The target's only cysteine sits on a helix, just beyond a run of glutamates, in a site that is largely helical and rich in charged side chains. The target is a group-specific protein from Bacillus, possibly one domain of it, and the binder is an antibody Fv. All structures and binding outcomes here are a model's predictions, with nothing measured in an assay.

Target: MPKKKIEDFLTDSEKEELIENYKCLREARTKREANHFGEVVNHLLNKAKKRIIEDAGIPDENAATIQTKRKALF

Starting design: VH: QVQLVESGPGRVKPSQTLSLTCTVSGDSGLDFMALLNWIRQPAGKELEWIGRIFVGGITRYNPSLKSRVTISVDRSKNEFSLTLNSVTAADTAVYFCGRSEELSPGGYWGQGTLVTVSS VL: AIQMTQSPSTLSASVGDRVTITCRASQDIYDNLAWYQQKPGKAPKLLIYDASNLESGVPTRFSGSGSGTEFTLTISSLQPDDFASYYCQQYASSYTFGRGTKVEIK

Folding the sequences together gives this model.
């Protein structure tokens, strides 16, 4: 059974954006630029992580947050 | 606040080159974060994405148009442009320019400009 | 290329009605789908992005749902300003728009 990689959980356009923004991050000359490109890279990686979790059938982390709110109902 | 205005000829003859310019105005003009799109809509038909340019210069084009399309940006003028070669009547449409930020589809659109391809 | 099948092509409704418009993608696009509103002679206006996220300034009567290949735009109580054409757009690979749904007064 072939192992799934992070790139298997990104669309063609998302992979292109990831590569593009990672290159821009490496070449950034200001903190503002680095922060922007870093935020885009992190956003794309978080999308892939959520999709990996959903593919594996692991419960959404928001379910634990909702349960905490019910227990803390004031 | 961002505003976009399309400009160019309203009429182009078949086999010639259609050229449009979009002027982008607003607080920071063409920031490095801008994704700049061209979209068109033939009368009574669906929207068609033509292509986009990231201000860093990387372009992507609709595969059906890729052989005829060039998009470029001039940050010094706060402009970006569309060039479509070898036009036919099928290229008659309202052309829109758009600006978005990374990962967010088009939030800012120009009002559009009609381009008619006719003899 | 990813094809978007949008239905219905035309919908007649009255003020106050619940309106549902659907889009189907020819392959899995995750949540990479937007909904636009367009009135005659005007540019499209973004309503929903990432399938379910409401764009700033858009009334809360608009909502989006779905993932993968099936997506729905819902207007919970149609208002006079909502008579317009609606388009879905995928951005998973290139960009492709649905053919549109015209929402008309009944």
């Amino acid at each position: 059974m072939p192992k799934k990689k992070i790139e298997d959980f990104l669309t063609d356009s998302e992979k292109e954006e990831l590569i593009e923004n990672y290159k821009c991050l490496r070449e950034a000359r200001t903190k503002r630029e680095a922060n922007h490109f870093g935020e885009v890279v992190n956003h794309l990686l978080n999308k892939a992580k959520k999709r990996i979790i959903e593919d594996a059938g692991i419960p959404d982390e928001n379910a634990a947050t909702i349960q905490t709110k019910r227990k803390a109902l004031f | 606040q961002v505003q976009l205005v399309e400009s160019g000829p309203g009429r182009v003859k078949p086999s010639q080159t259609l050229s449009l310019t979009c002027t982008v105005s607003g607080d920071s003009g063409l920031d490095f974060m801008a994704l700049l799109n061209w979209i068109r809509q033939p009368a009574g038909k669906e929207l068609e994405w033509i292509g986009r340019i990231f201000v860093g210069g990387i372009t992507r084009y609709n595969p059906s148009l890729k052989s005829r399309v060039t998009i470029s940006v001039d940050r010094s003028k706060n402009e970006f442009s569309l060039t479509l070669n070898s036009v036919t009547a099928a290229d008659t449409a309202v052309y829109f320019c758009g600006r978005s930020e990374e990962l967010s589809p088009g939030g800012y659109w120009g009002q559009g400009t009609l381009v008619t391809v006719s003899s | 290329a990813i094809q978007m099948t949008q239905s219905p092509s035309t919908l007649s409704a009255s003020v106050g009605d619940r309106v549902t418009i659907t889009c189907r993608a020819s392959q899995d696009i995750y949540d990479n789908l937007a909904w636009y509103q367009q009135k005659p002679g005007k540019a499209p206006k973004l309503l929903i992005y990432d399938a379910s996220n409401l764009e700033s300034g858009v009334p809360t009567r608009f909502s989006g749902s779905g993932s993968g290949t099936e997506f729905t735009l819902t207007i919970s109580s149609l208002q006079p300003d909502d008579f317009a054409s609606y388009y879905c757009q995928q951005y998973a690979s290139s960009y492709t728009f649905g053919r549109g749904t015209k929402v008309e007064i009944k």

Numbering is sequential along each chain. Antibody residues are marked VH or VL, and unmarked residues belong to the target. Each variant is made from the working design, initially the starting design, and compared with it.

VL Y30E replaces a CDR-L1 tyrosine that rests against Thr11 and Arg51. Computed binding goes down sharply, and the model cannot place the antibody reliably. Glutamate might have paired with Arg51, but it probably loses the ring's packing while bringing negative charge toward an acidic stretch.

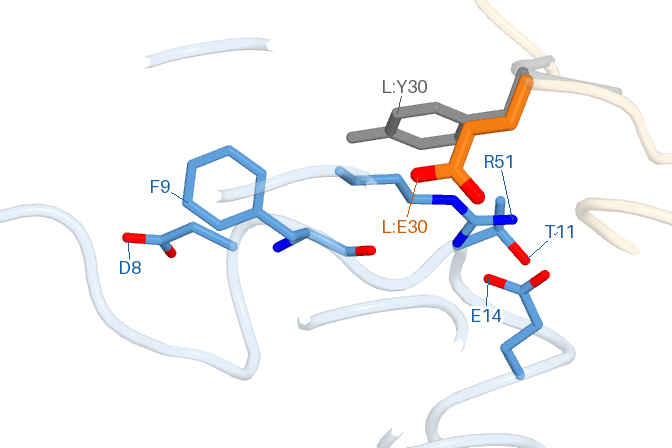
VL Y30E, overlaid on the earlier pose near Thr11 and Arg51, with the old side chain gray, the new one orange and target residues blue. Only one of the repeated predictions is pictured each time, with dashes for its possible hydrogen bonds; the text follows the consensus of the predictions, so the two can differ.

VH L103F + VL Y30L + VL D31E alters the CDR-H3 leucine lying on Val40, His43 and Leu44, the same tyrosine, and an aspartate salt-bridged to Arg51. The predicted effect is strongly negative. No dependable pose emerges, so the loss cannot be assigned to one mutation.

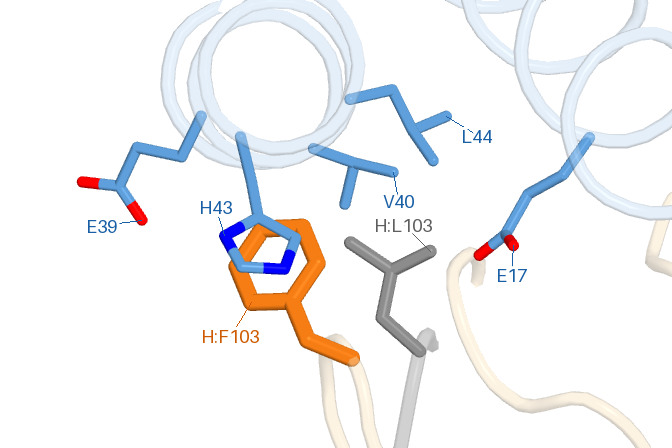
VH L103F beside Val40, His43 and Leu44.

In VH R52N + VL D50A + VL A92L, the old arginine grazes Glu20, the aspartate pairs with Lys47, and the alanine hydrogen-bonds through its backbone to Thr11 and Ser13. This variant is far less likely to bind, by the model, and its placement is uncertain. Leucine may crowd the close backbone approach, though the removed charges could also matter.

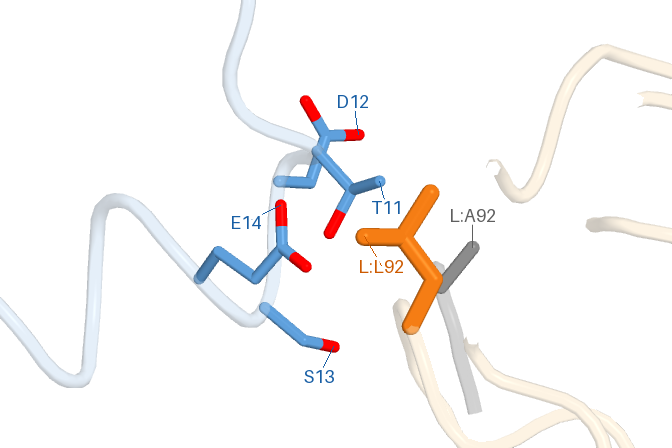
VL A92L, overlaid on the earlier pose, with Thr11 through Glu14.

VH I58P + VL Y30W + VL D50L changes a CDR-H2 isoleucine touching Glu20, along with the residues that meet Thr11, Arg51 and Lys47. Predicted binding is greatly reduced, with no trustworthy pose. Proline could distort the loop, tryptophan may fit poorly, and leucine cannot form a salt bridge.

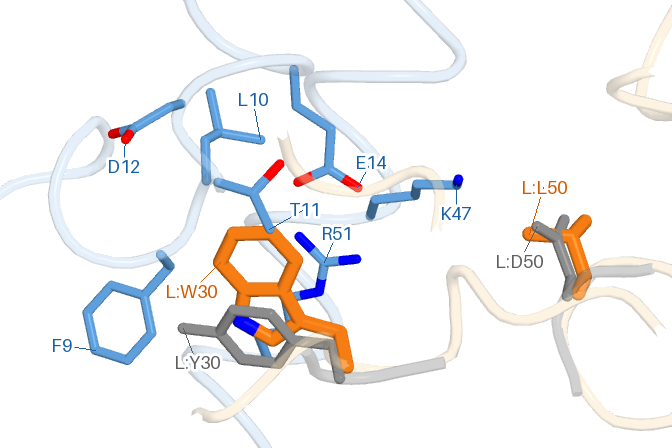
VL Y30W + VL D50L, overlaid on the earlier pose, near Thr11, Lys47 and Arg51.

VH R60W removes a CDR-H2 arginine salt-bridged to Glu16 and Glu20. Predicted binding is essentially unchanged. Tryptophan lies against Glu16 and hydrogen-bonds to it, apparently making up for the lost charge pairs. The working design keeps arginine.

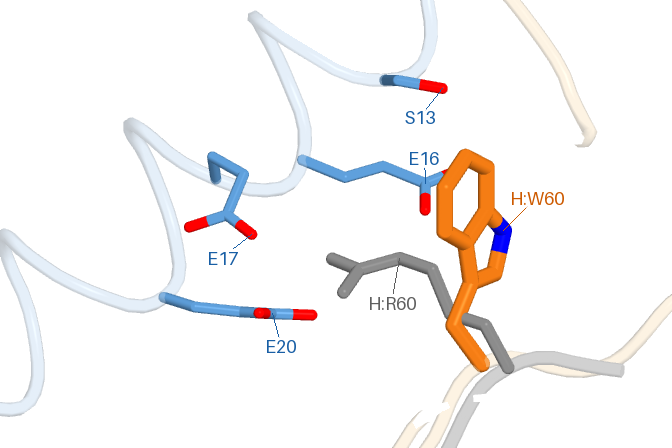
VH R60W near Glu16 and Glu20.

VH M33L swaps the CDR-H1 methionine that leans on His36. Computed binding goes down, and the pose becomes doubtful. Branched leucine may lack the reach or flexibility to lie along the histidine ring.

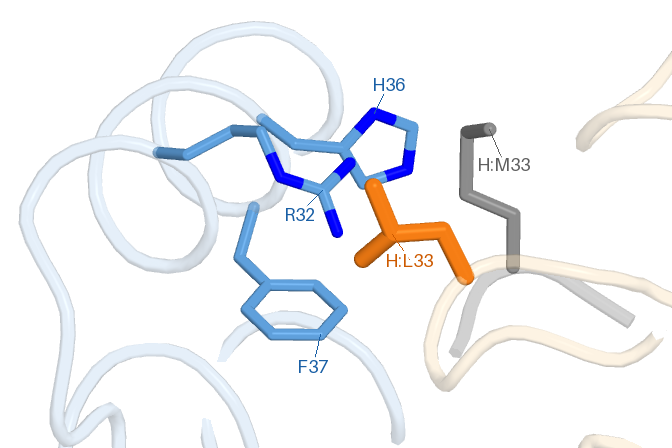
VH M33L with Arg32, His36 and Phe37.

VH M33R changes that same His36 contact. The predicted effect is positive, and this becomes the working design. The pose shifts, and arginine keeps the contact with His36 despite nearing the like charge of Arg32. Together with the leucine result, this suggests that a long, unbranched side chain suits the position.

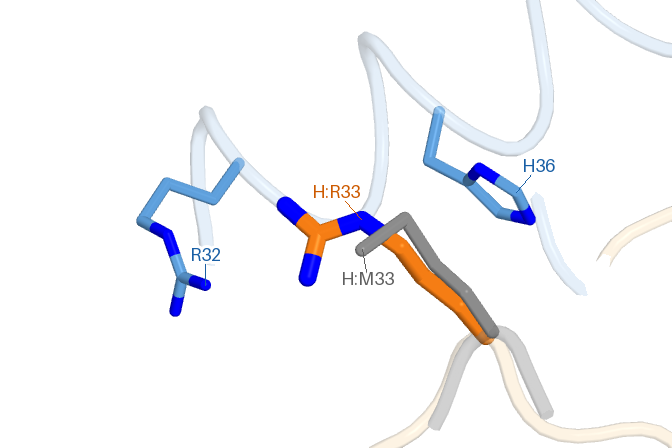
VH M33R beside Arg32 and His36.

Next is VH F32P + VH E102R + VH L103V. The phenylalanine contacts Arg32, Glu33, His36 and Phe37. In the shifted pose, the glutamate only brushes Glu17 and the leucine has no lasting contact. Predicted binding is improved, and all three mutations join the working design.

The pose moves again. VH Arg102 forms a salt bridge with Glu17 and lies against Val40, while VH Val103 touches Glu17 and hydrogen-bonds to it through the backbone. VH Pro32 only skims Cys24, Glu33 and Phe37, but VH Arg33 now rests on Arg32 and Glu33. VH Asp31 nears the like-charged Glu33, and VH Arg52 loses a salt bridge it had formed with Glu20. Turning an acid into a base beside Glu17 plausibly helps, although the mutations' shares are not separated.

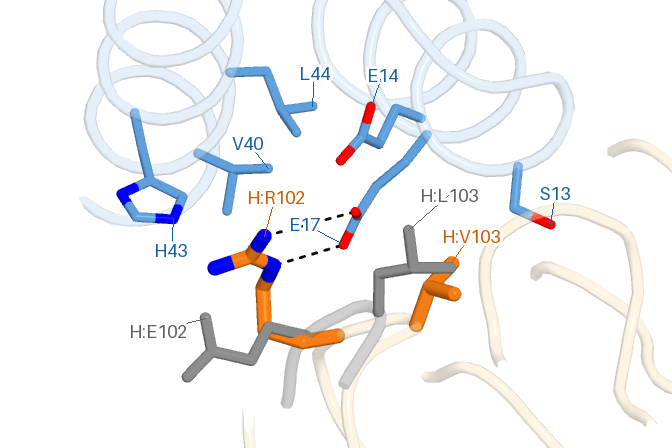
VH E102R + VH L103V among Glu17, Val40, His43 and Leu44.

VH R102D reverses the charge of the arginine contacting Glu17 and Val40. Computed binding goes down steeply. Aspartate puts a negative charge near Glu17 and no longer reaches Val40. VH Arg33 also loses Arg32 and Glu33, and VH Arg52 loses its hydrogen bond to Ser13. Repulsion in place of a salt bridge is the likely cause, so VH Arg102 stays.

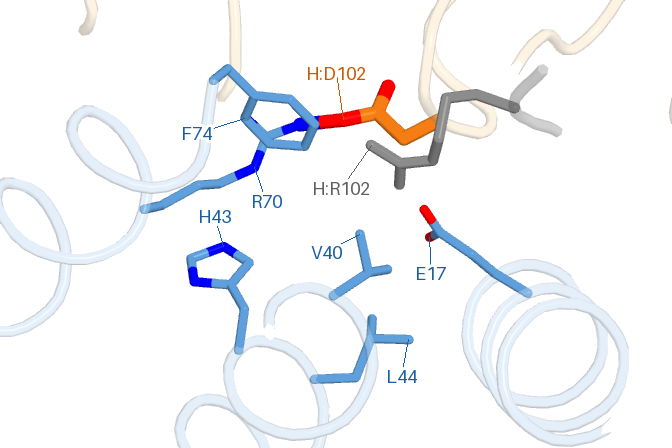
VH R102D near Glu17 and Val40.

VH I58N + VL Y30E + VL Y91T replaces the isoleucine now lying on Glu16 and Glu20, the tyrosine on Thr11 and Arg51, and a CDR-L3 tyrosine grazing Ser13. The predicted effect is heavily negative, and the docking is unresolved. VL Y30E was costly alone and may explain much of this.

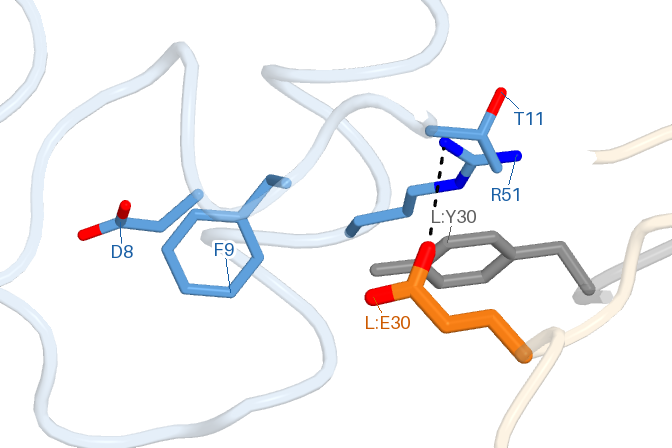
VL Y30E with Asp8, Phe9, Thr11 and Arg51.

VH E101H + VH V103R + VL A92T changes three residues with backbone hydrogen bonds: to His36, to Glu17, and to Thr11 through Ser13, respectively. By the model, the variant is much less likely to bind, and no pose is convincing. Bulkier side chains may disturb these close approaches.

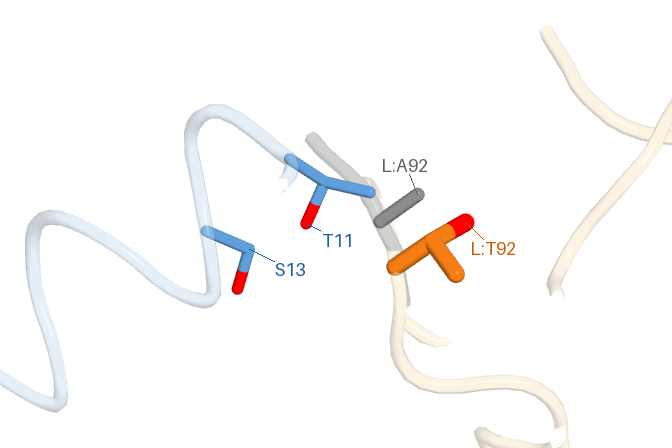
VL A92T beside Thr11 and Ser13.

VH F54Y + VH R102Q + VL N32G alters a ring lying on Glu17 and Glu20, the arginine paired with Glu17, and an asparagine hydrogen-bonded to Glu14. Predicted binding is reduced. Tyrosine retains only Glu20, glutamine only Val40, and glycine has no stable contact. VL Tyr91 gains a backbone hydrogen bond to Ser13, while VH Arg52 loses its bond there. Weaker engagement of Glu14 and Glu17 is a plausible reason.

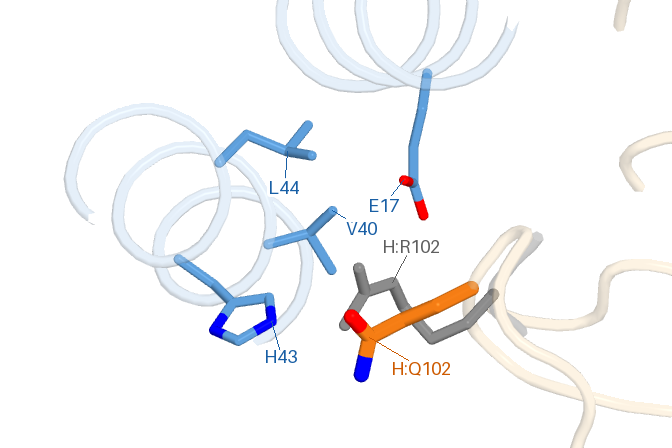
VH R102Q with Glu17, Val40, His43 and Leu44.

VH G57Y + VH R102D + VH V103K replaces a glycine lightly touching Glu20 and Lys23, plus both CDR-H3 residues on Glu17. Computed binding goes far down, leaving the pose in doubt. VH R102D could suffice to explain this, and the neighbouring lysine does not rescue it.

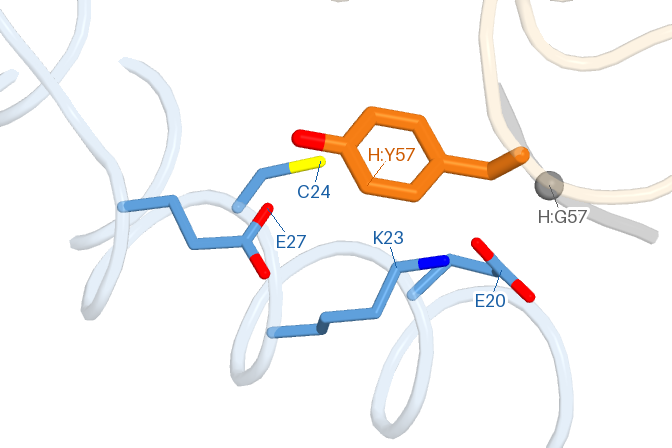
VH G57Y, overlaid on the earlier pose, near Glu20, Lys23 and Cys24.

In VH D31Q + VL D50W + VL S93R, the first aspartate sits near Glu33, the second now just grazes Lys47, and the serine hydrogen-bonds to Asp12. Predicted binding is about level. Glutamine makes no persistent contact, tryptophan spreads over Glu14, His43 and Lys47, and arginine forms a salt bridge with Asp12. VH Arg102 gains a hydrogen bond to His43, but VH Arg33 loses Arg32 and Glu33. Gains and losses may cancel, and the mutations are not carried forward.

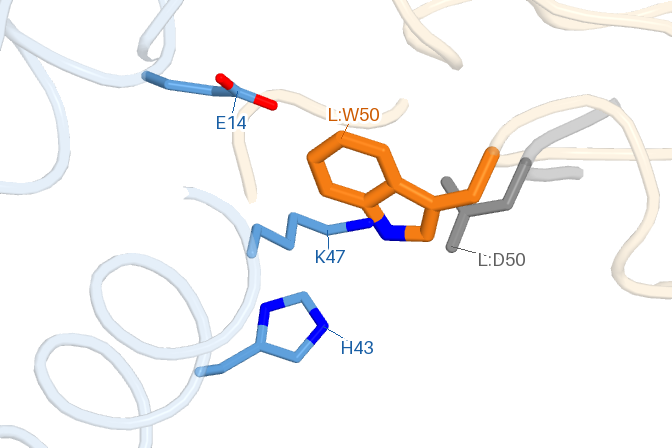
VL D50W with Glu14, His43 and Lys47.

VH P32I + VL Y30N + VL S93T changes the proline skimming Cys24, Glu33 and Phe37, the tyrosine on Thr11 and Arg51, and the serine on Asp12. Predicted binding is severely reduced, without a reliable pose. Losing the tyrosine is a likely contributor, though it is not isolated here.

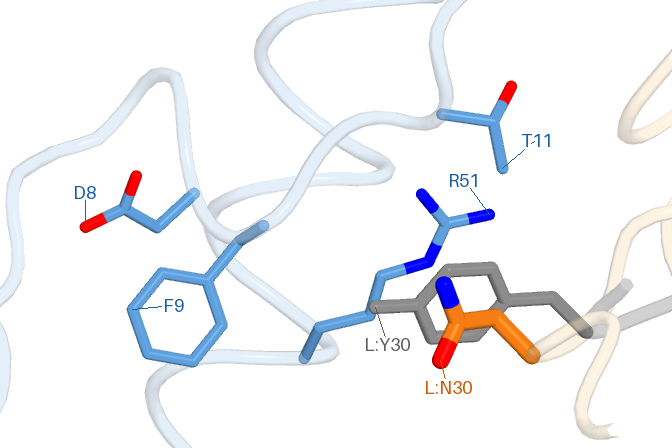
VL Y30N near Thr11 and Arg51.

VH R52H + VL A92I + VL S94G replaces an arginine now bonded to Ser13 and Glu16, and two CDR-L3 residues whose backbones hold Ser13. The predicted effect is strongly negative, and the model settles on no clear placement. All three surround Ser13, so the hydrogen-bond network there may be disrupted.

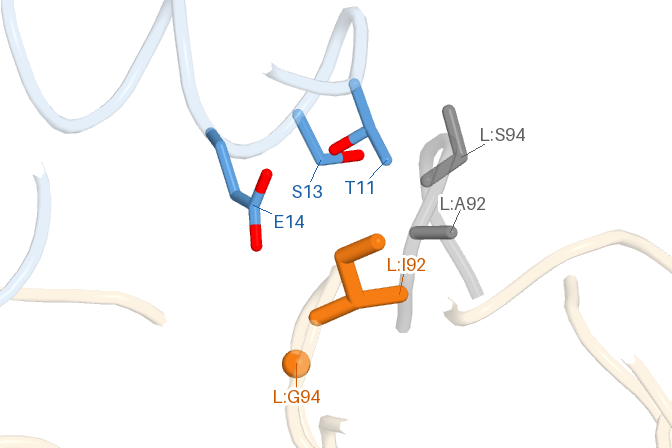
VL A92I + VL S94G around Thr11, Ser13 and Glu14.

VL S93N exchanges the serine that touches and hydrogen-bonds to Asp12. Computed binding holds roughly steady. Asparagine makes the same contacts, suggesting that either small hydrogen-bond donor serves. Serine stays in the working design.

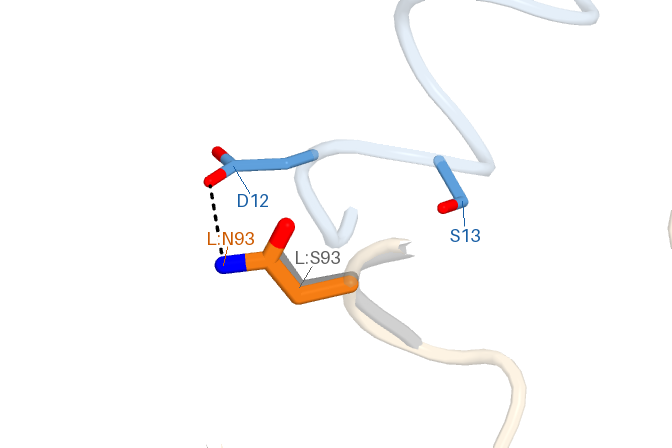
VL S93N beside Asp12 and Ser13.

VL Y30G strips away the ring resting on Thr11 and Arg51. The variant is less likely to bind, by the model. Glycine makes no lasting contact, and although VL Asn32 picks up Thr11, hydrogen bonds from VL Ala92 to Thr11 and VL Ser93 to Asp12 disappear. The ring probably helps seat CDR-L3 as well as making its own contacts.

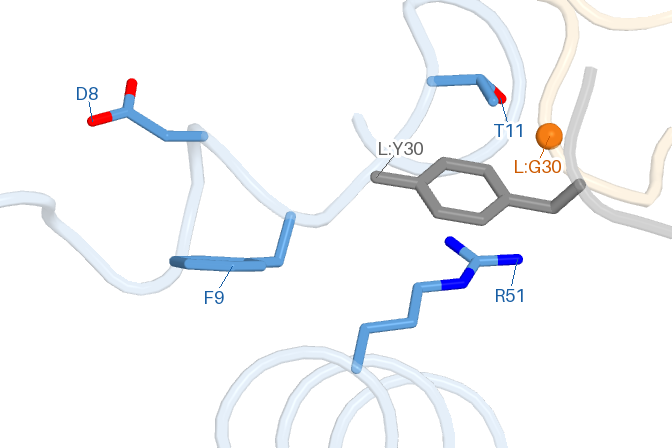
VL Y30G with Asp8, Phe9, Thr11 and Arg51.

The best design overall carries VH F32P + VH M33R + VH E102R + VH L103V, with VL unchanged. Its predicted binding is greatly improved over the start, and its modelled interface is moderately confident.

Final design: VH: QVQLVESGPGRVKPSQTLSLTCTVSGDSGLDPRALLNWIRQPAGKELEWIGRIFVGGITRYNPSLKSRVTISVDRSKNEFSLTLNSVTAADTAVYFCGRSERVSPGGYWGQGTLVTVSS VL: AIQMTQSPSTLSASVGDRVTITCRASQDIYDNLAWYQQKPGKAPKLLIYDASNLESGVPTRFSGSGSGTEFTLTISSLQPDDFASYYCQQYASSYTFGRGTKVEIK

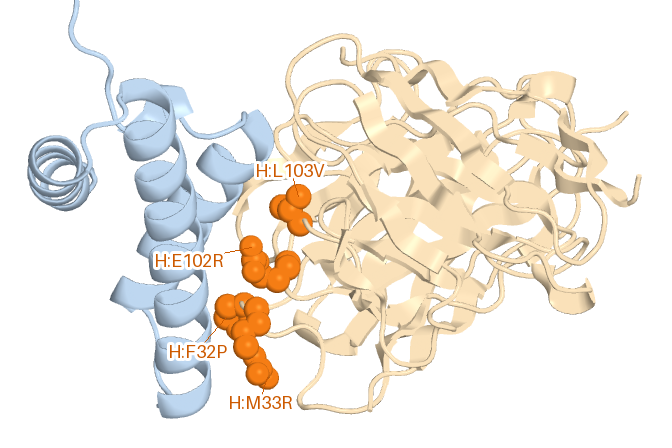
The whole final complex, with the target pale blue, the binder pale orange and side chains that differ from the start as orange spheres.

The predictions favor a long, positive side chain at VH 102, reaching Glu17 and Val40, and arginine at VH 33, lying along His36. They favor keeping VL Tyr30 against Thr11 and Arg51. Backbone hydrogen bonds from VL Ala92 and VL Ser94 hold the Thr11 to Ser13 stretch, and those from VH Glu101 and VH Val103 hold His36 and Glu17. VH Arg52, VH Phe54 and VH Ile58 cover the acidic helix face. The evidence for keeping these residues and the backbone anchors comes only from combined mutations.

There is latitude at VH 60, where arginine or tryptophan serves Glu16, and at VL 93, where serine or asparagine serves Asp12. The predictions argue against an acid at VH 102, leucine at VH 33, losing the VL 30 tyrosine and, more tentatively, anything bulkier than alanine at VL 92.